The binder covered a largely helical surface of the RapGH repressor from Bacillales, where exposed leucine, valine, methionine and tyrosine side chains lay among charged residues. All structures and outcomes described here were computed, and none was tested by experiment.

The target sequence was: MKSLGEVVRQRRRNKNLTLDQLATLIDSSKSYLSKLENNHIEKPKLSMMRKIAKQLDMDYNELVMHSNYVDMEKLSFKMPSATYYEIDSILEDPQNIIMVQGEILDKGDREKLLKMIQLLFDFE

The 83-residue minibinder that served as the first parent sequence was: LIPLFLRLLRKVRNEENAMAVKESFERLLENADDPEEREDIKYLIELAQELIDVAERTGSQIEFARAKRRVRRKAQELLAERQ

The predicted pose of the binder on its target:
């Protein structure tokens, strides 16, 4: 995952803004912004994060997710080894416990999902 | 920051993950100056703690997943109130 500094630098350059220009737009200094882009500001004030997100036309929540506030390493998940899966059989068997994003799908969720799969791939 | 909580919650599978979310929001609270945002962060920390409490009370992966669904719905309700 890209660091906060890398994301800010990339978006600033994509908008053809100099460090000086962006610093002016967010009421900051060129020196502060340079430190931020080089990851020397560990925990920038959230008010500053909002200004940066606004000026770079970014989602504030997305920008904060790249910061040192959020420990993405402790949220990583290792995928198990893959085999063959019959998705319709898995969804239809009430003995299976099916999870999406760590939440259990109930009977209604399973019916909706199967219907969407059938529609998407022209199955009956 | 409620959308951020909801995005991170998608990755939560166990107590360690829930603790990471809680600690992330504790760090955010230290540097938040907007009163409404501070109030939201405090509530979201409580929601993450609810998951930790469930994990410590039971070793059940199913009970944790059910608690996670409750927590997600509470966060979504708060998001709706702020809009």
């Amino acid at each position: 995952m890209k660091s906060l500094g890398e994301v800010v630098r990339q978006r600033r350059r994509n908008k053809n803004l100099t460090l000086d220009q962006l610093a002016t737009l967010i009421d900051s200094s060129k020196s502060y912004l340079s430190k931020l882009e080089n990851n020397h500001i560990e925990k920038p004030k959230l008010s500053m994060m909002r200004k940066i997100a606004k000026q770079l036309d970014m989602d504030y929540n997305e920008l904060v997710m790249h910061s040192n506030y959020v420990d993405m390493e402790k949220l990583s998940f290792k995928m198990p080894s893959a085999t063959y899966y019959e998705i319709d059989s898995i969804l239809e068997d009430p003995q299976n416990i099916i999870m999406v994003q760590g939440e259990i799908l109930d009977k209604g969720d399973r019916e909706k999902l199967l219907k969407m799969i059938q529609l998407l791939f022209d199955f009956e | 920051l409620i959308p951020l909580f909801l995005r991170l919650l998608r990755k939560v599978r166990n107590e360690e993950n829930a603790m990471a979310v809680k600690e992330s929001f504790e760090r955010l609270l230290e540097n938040a100056d907007d009163p409404e945002e501070r109030e939201d962060i405090k509530y979201l920390i409580e929601l993450a703690q609810e998951l930790i409490d469930v994990a410590e009370r039971t070793g059940s992966q199913i009970e944790f997943a059910r608690a996670k669904r409750r927590v997600r719905r509470k966060a979504q309700e708060l998001l709706a109130e702020r809009q």

The first variant was N31W/R72N. Binder Asn31, in helix 2, lay against target Tyr69 and shared a backbone hydrogen bond with Leu46, while Arg72, in helix 4, formed a salt bridge with target Glu103. Predicted binding was about equal to the parent's. Trp31 kept the old contacts and added target Lys43, whereas Asn72 had no lasting partner. Neither mutation was retained.

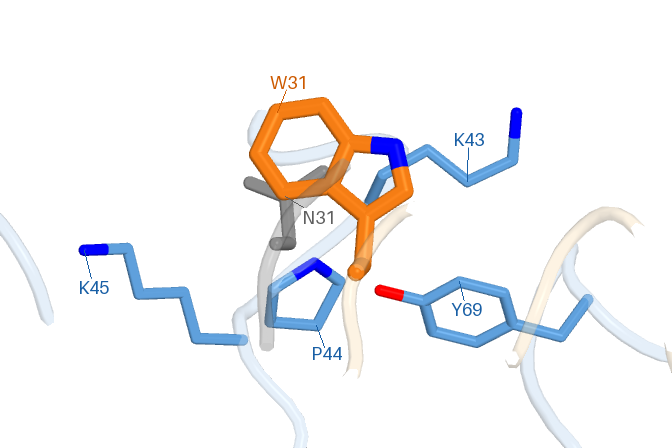
N31W, with the old side chain in gray, the new one in orange, and target Lys43, Pro44, Lys45 and Tyr69 in blue. These views use one predicted model apiece and draw its polar contacts as dashes; only those that persist from model to model count as bonds in the text.

N17T altered a helix 2 asparagine that hydrogen-bonded to the backbone of target Lys74 and touched Leu75. The variant ranked alongside the parent sequence in predicted binding and was set aside. Thr17 kept only the Leu75 contact, suggesting that the hydrogen bond was dispensable in this background.

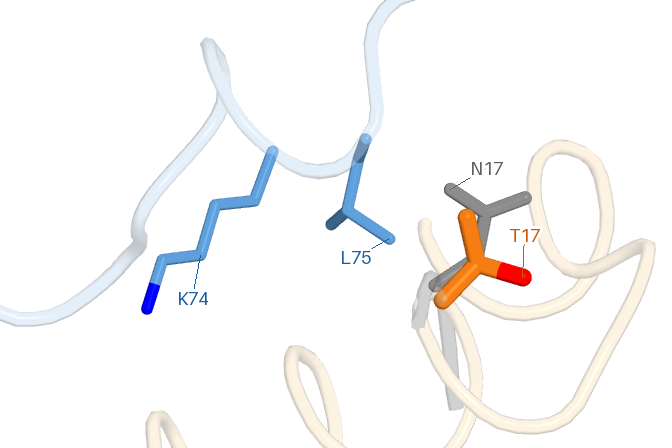
N17T beside target Lys74 and Leu75.

R27Y replaced a helix 2 arginine that rested on target Lys43 and Tyr69 and hydrogen-bonded to the Tyr69 backbone. According to the prediction, the binder now held the target better. Tyr27 lost that bond but still lay against both residues, and the gain probably came from removing a positive charge beside Lys43. This variant became the parent sequence.

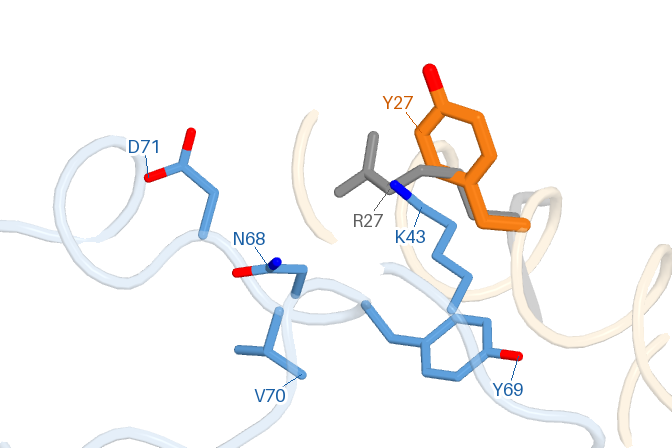
R27Y among target Lys43, Tyr69 and neighboring residues.

R13G/L28A shortened loop residue Arg13, which touched target Phe77, Gln101 and Gly102, and helix 2 residue Leu28, which touched target Leu46 and Tyr69. Modelled binding was essentially unaffected, and the parent stood. Gly13 made no persistent contact and Ala28 reached only Tyr69, so neither long side chain appeared essential.

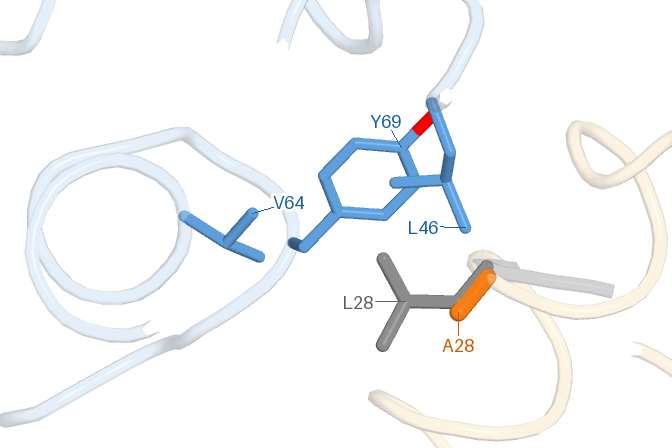
L28A near target Leu46, Val64 and Tyr69.

L1K/V12A changed the terminal Leu1, which sat on target Tyr60 and Val64, and loop residue Val12, which grazed target Leu75. The parent sequence was expected to be much the better binder, and the variant could not be placed reliably on the target. A charge on that nonpolar patch may have been responsible, although V12A could also have contributed.

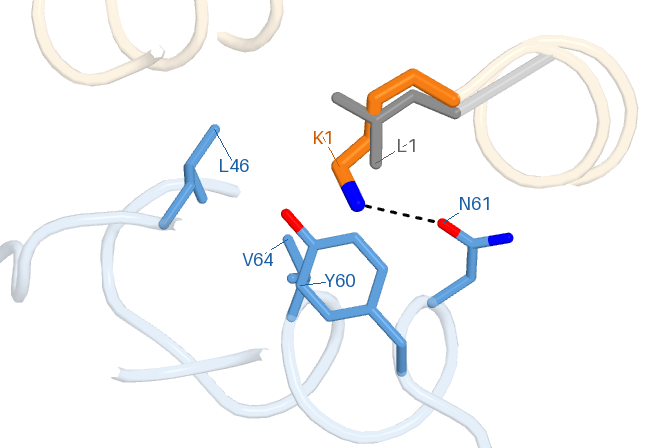
L1K near target Tyr60 and Val64, with the old binder superimposed on the new pose.

N17T/E36Q combined a change at Asn17, still bonded to target Lys74, with one at Glu36, a helix 3 residue without a regular target partner. Computed binding was comparable to the parent's, and neither mutation was kept. Thr17 again gave up the hydrogen bond and stayed on target Leu75, which binder Ala20 now also touched.

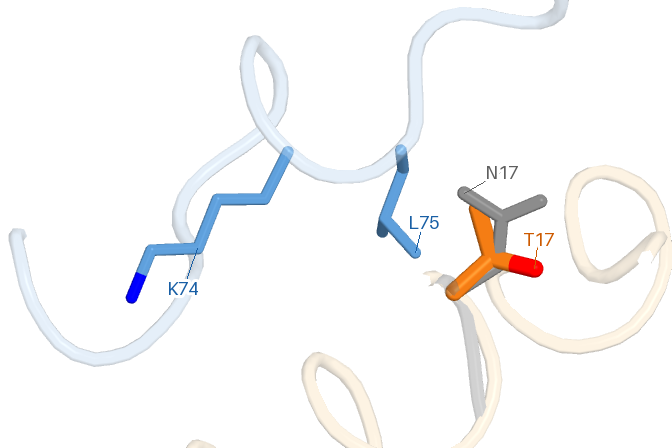
N17T beside target Lys74 and Leu75, with the old binder overlaid on the new pose.

R7Q/R13G removed two arginines. Arg7, in helix 1, paired with target Glu62 and lay on Met65, while Arg13 contacted target Phe77, Gln101 and Gly102. The variant ranked above the parent sequence in predicted binding and replaced it. Gln7 stayed on Met65, binder Asn14 gained contact with Phe77, and binder Arg10 and Ile62 left the target. Glycine may have let the loop resettle, but neither mutation was tested alone.

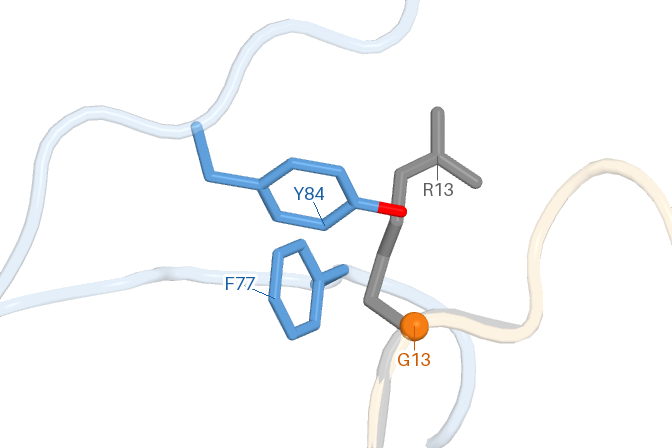
R13G near target Phe77 and Tyr84, with the old binder superimposed on the new pose.

N17D/V21L altered Asn17, the partner of the target Lys74 backbone, and Val21, a helix 2 residue that brushed target Leu75. The prediction indicated a weaker hold, so the parent was kept. Asp17 lost the hydrogen bond, Leu21 remained marginal, and binder Asn14 left target Phe77. A carboxylate would be poorly suited to facing a backbone carbonyl, though the larger leucine may have shared the blame.

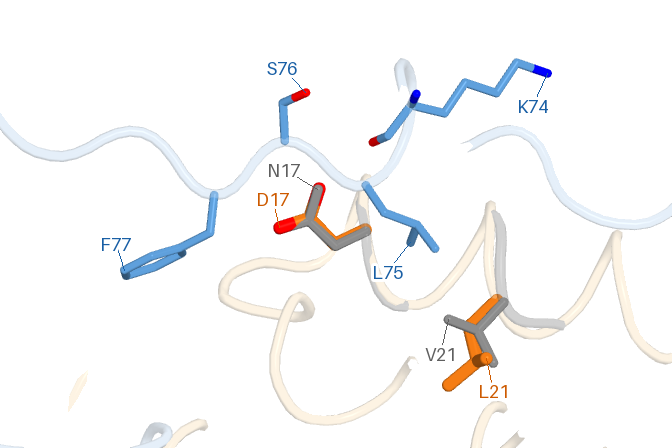
N17D/V21L beside target Lys74 through Phe77, with the old binder overlaid on the new pose.

L8M/S24Y/D33H was examined next. Leu8, in helix 1, rested on target Val70 and Leu75; Ser24, in helix 2, hydrogen-bonded to the target Tyr69 backbone; and loop residue Asp33 skimmed target Ser47. Predicted binding was greatly diminished, and no dependable arrangement of the complex emerged. Tyrosine was plausibly too bulky for the serine site, but the three effects could not be separated.

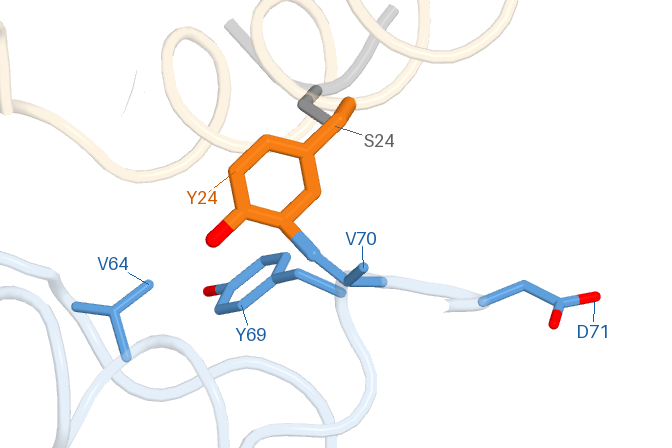
S24Y among target Val64, Tyr69, Val70 and Asp71.

L4R/R10D/A32S changed helix 1 residues Leu4, nestled among target Asn61, Val64, Met65 and Val70, and Arg10, now without a partner, along with loop residue Ala32, at the edge of target Leu46. The parent sequence was expected to bind far better, and the variant's position was uncertain. Placing arginine in a mostly hydrophobic site was a likely, though unisolated, cause.

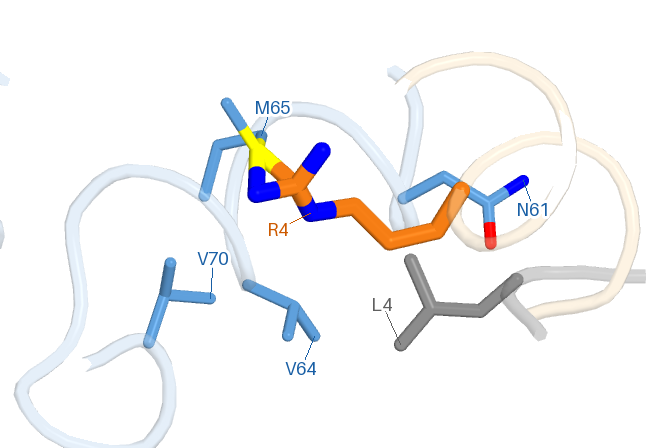
L4R among target Asn61, Val64, Met65 and Val70.

K11R/N14F/A32S involved Lys11, in helix 1, which lay across target Met72 and Leu75, loop residue Asn14, on target Phe77, and again Ala32. Computed binding was better, and all three mutations entered the parent sequence. Arg11 and Ser32 preserved the earlier contacts, while Phe14 leaned on target Lys78. The larger side chains may have covered more surface, but no single mutation could be credited.

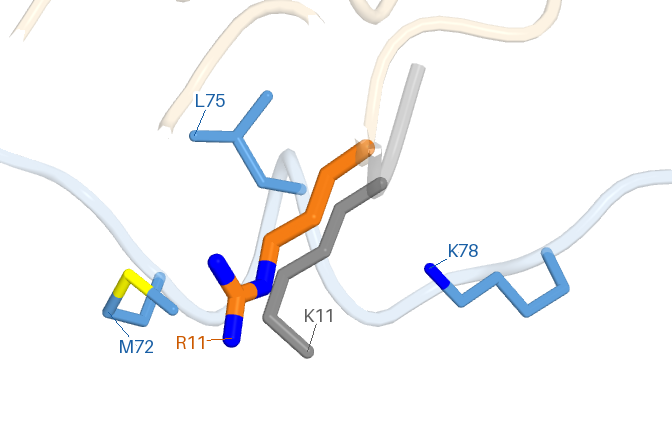
K11R near target Met72, Leu75 and Lys78.

N17Q/E81A lengthened the side chain bonded to target Lys74 and trimmed Glu81, a helix 4 residue with no stable contact. The variant ranked far below the parent sequence in predicted binding and had no well-defined placement. Position 17 was the likelier cause because it lay in the interface.

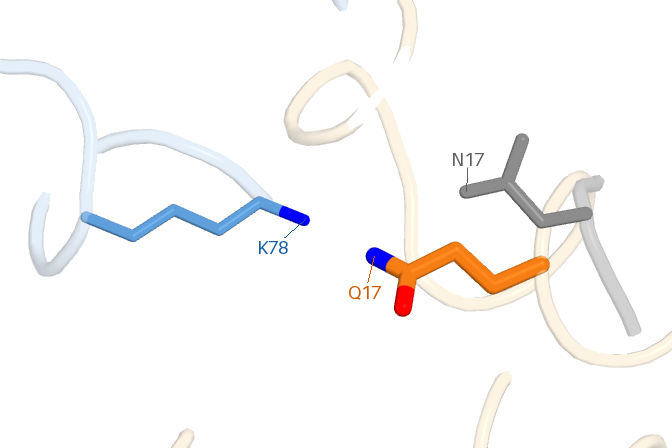
N17Q with target Lys78, the old binder being superimposed on the new pose.

E36Q alone neutralized the helix 3 glutamate, which still lacked a target partner. According to the prediction, the binder held the target about as well as before, and the mutation was dropped. Gln36 also stayed free of the target, suggesting that this charge mattered little.

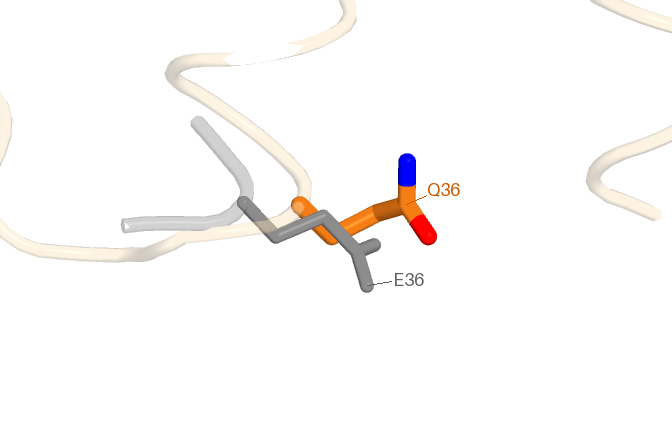
E36Q, with no target residue close enough to be drawn.

N17Q/E36Q paired that substitution with glutamine in place of the asparagine bonded to target Lys74. Modelled binding fell sharply, and the binder could not be positioned with confidence. Since E36Q alone had been neutral, the comparison implicated N17Q.

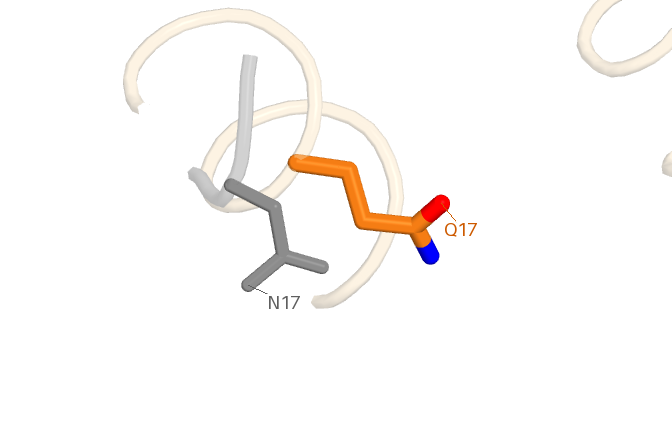
N17Q, with the old binder overlaid on the new pose and no target residue within drawing range.

N17Q alone then isolated the change opposite the target Lys74 backbone. The parent sequence was expected to be by far the better binder, and the variant lacked a credible pose. Because threonine had lost the hydrogen bond harmlessly in earlier parents, the extra length of glutamine may have been the difficulty, or the bond may have mattered more in this background.

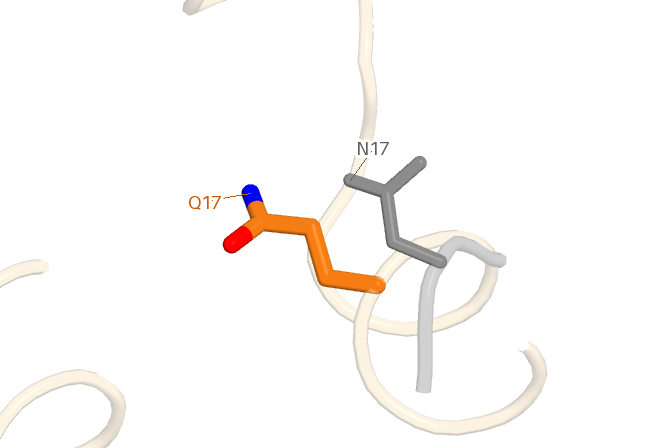
N17Q, with the old binder superimposed on the new pose and no target residue nearby.

N31Y replaced an asparagine that now touched target Lys45 and Tyr69 and hydrogen-bonded to Tyr69, besides its backbone bond to Leu46. Predicted binding was worse than the parent's. Tyr31 kept the backbone bond and lay against target Lys43 and Tyr69, but lost the Tyr69 hydrogen bond and the Lys45 contact. The starting design had neither to lose, which may explain why tryptophan was tolerated there alongside R72N.

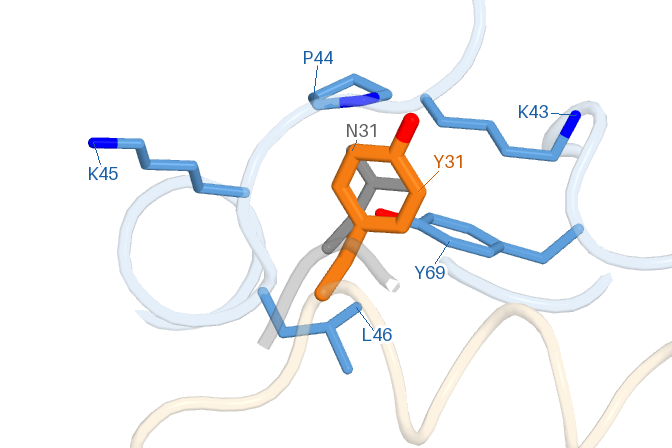
N31Y among target Lys43, Lys45, Leu46 and Tyr69.

I62R changed a helix 4 isoleucine that no longer made sustained contact with the target. The variant ranked above the parent sequence in predicted binding and was carried forward. Arg62 made no sustained contact either, although binder Phe14 gained one with target Phe77. The contacts did not directly explain the improvement.

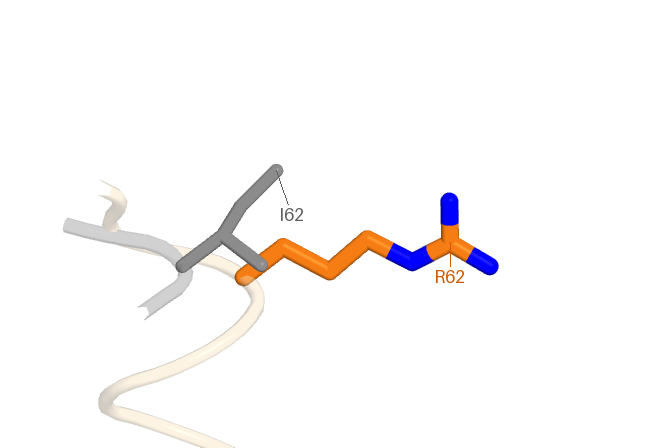
I62R, with no target residue near enough to be shown.

N17Q was applied to this new parent, in which Asn17 still bonded to the target Lys74 backbone. According to the prediction, it made the binder far worse at holding the target. Again no trustworthy pose resulted, so Arg62 had apparently not relieved the intolerance of glutamine.

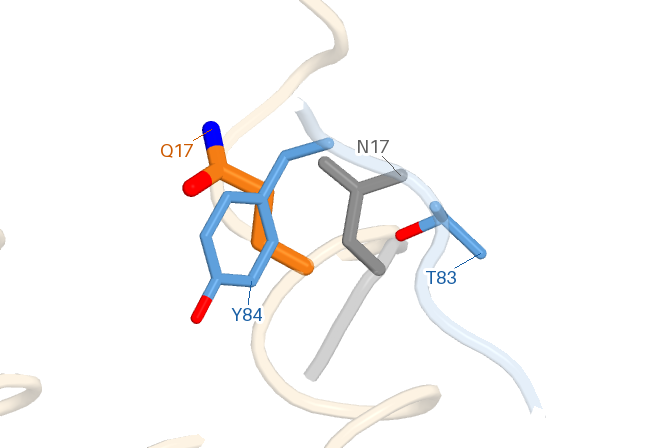
N17Q with target Thr83 and Tyr84, the old binder being overlaid on the new pose.

F14A removed the aromatic ring from a loop residue that lay on target Phe77 and Met79. Computed binding was essentially unaffected, and Phe14 was retained. Ala14 only brushed Phe77, implying that the ring contributed little in this background despite its contacts.

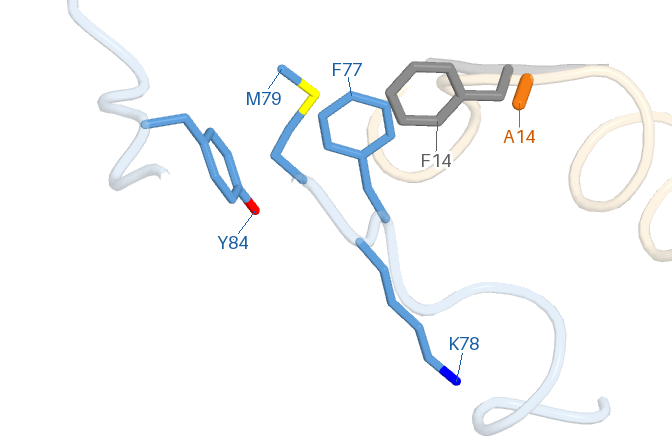
F14A near target Phe77, Lys78, Met79 and Tyr84.

The best design overall carried R7Q/K11R/R13G/N14F/R27Y/A32S/I62R. It was predicted to bind far better than the starting design, and its interface was modelled with confidence.

Its sequence was: LIPLFLQLLRRVGFEENAMAVKESFEYLLENSDDPEEREDIKYLIELAQELIDVAERTGSQREFARAKRRVRRKAQELLAERQ

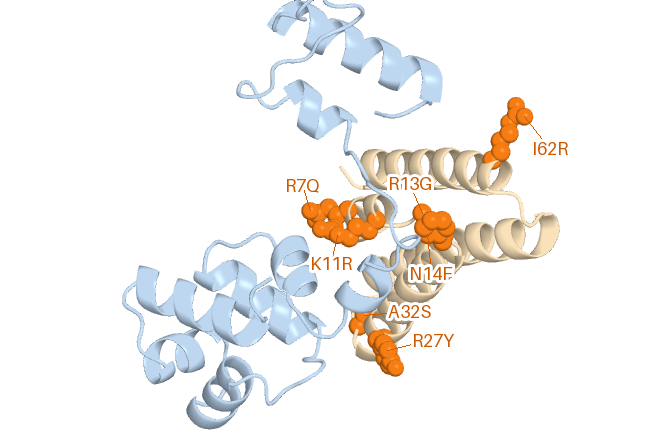
The final complex, with the target in pale blue, the binder in pale orange, and side chains that differ from the start as orange spheres.

Taken together, the predictions favored an interface carried by the binder's first two helices. Nonpolar Leu1, Leu4 and Leu8 covered target Tyr60, Val64, Met65, Val70 and Leu75, and a long side chain at binder position 11 lay across target Met72 and Leu75. In helix 2, compact polar residues met the target backbone: Asn17 at Lys74, Ser24 at Tyr69, and Asn31, through its own backbone, at Leu46. An uncharged aromatic residue at position 27 suited target Lys43 and Tyr69. Acidic binder residues complemented basic ones on the target, with Glu23 pairing with Lys74, and Asp33 and Glu37 with Arg50, although these pairs were never tested in isolation. Arginine was preferred to isoleucine at position 62 without any steady contact, while positions 14 and 36 tolerated the substitutions tried.

The predictions most clearly disfavored glutamine at binder position 17, and they also went against tyrosine at 31 and a positive charge at 27. On the weaker evidence of combined mutations, they argued against positive charges at positions 1 and 4, aspartate at 17, and a bulky side chain at 24.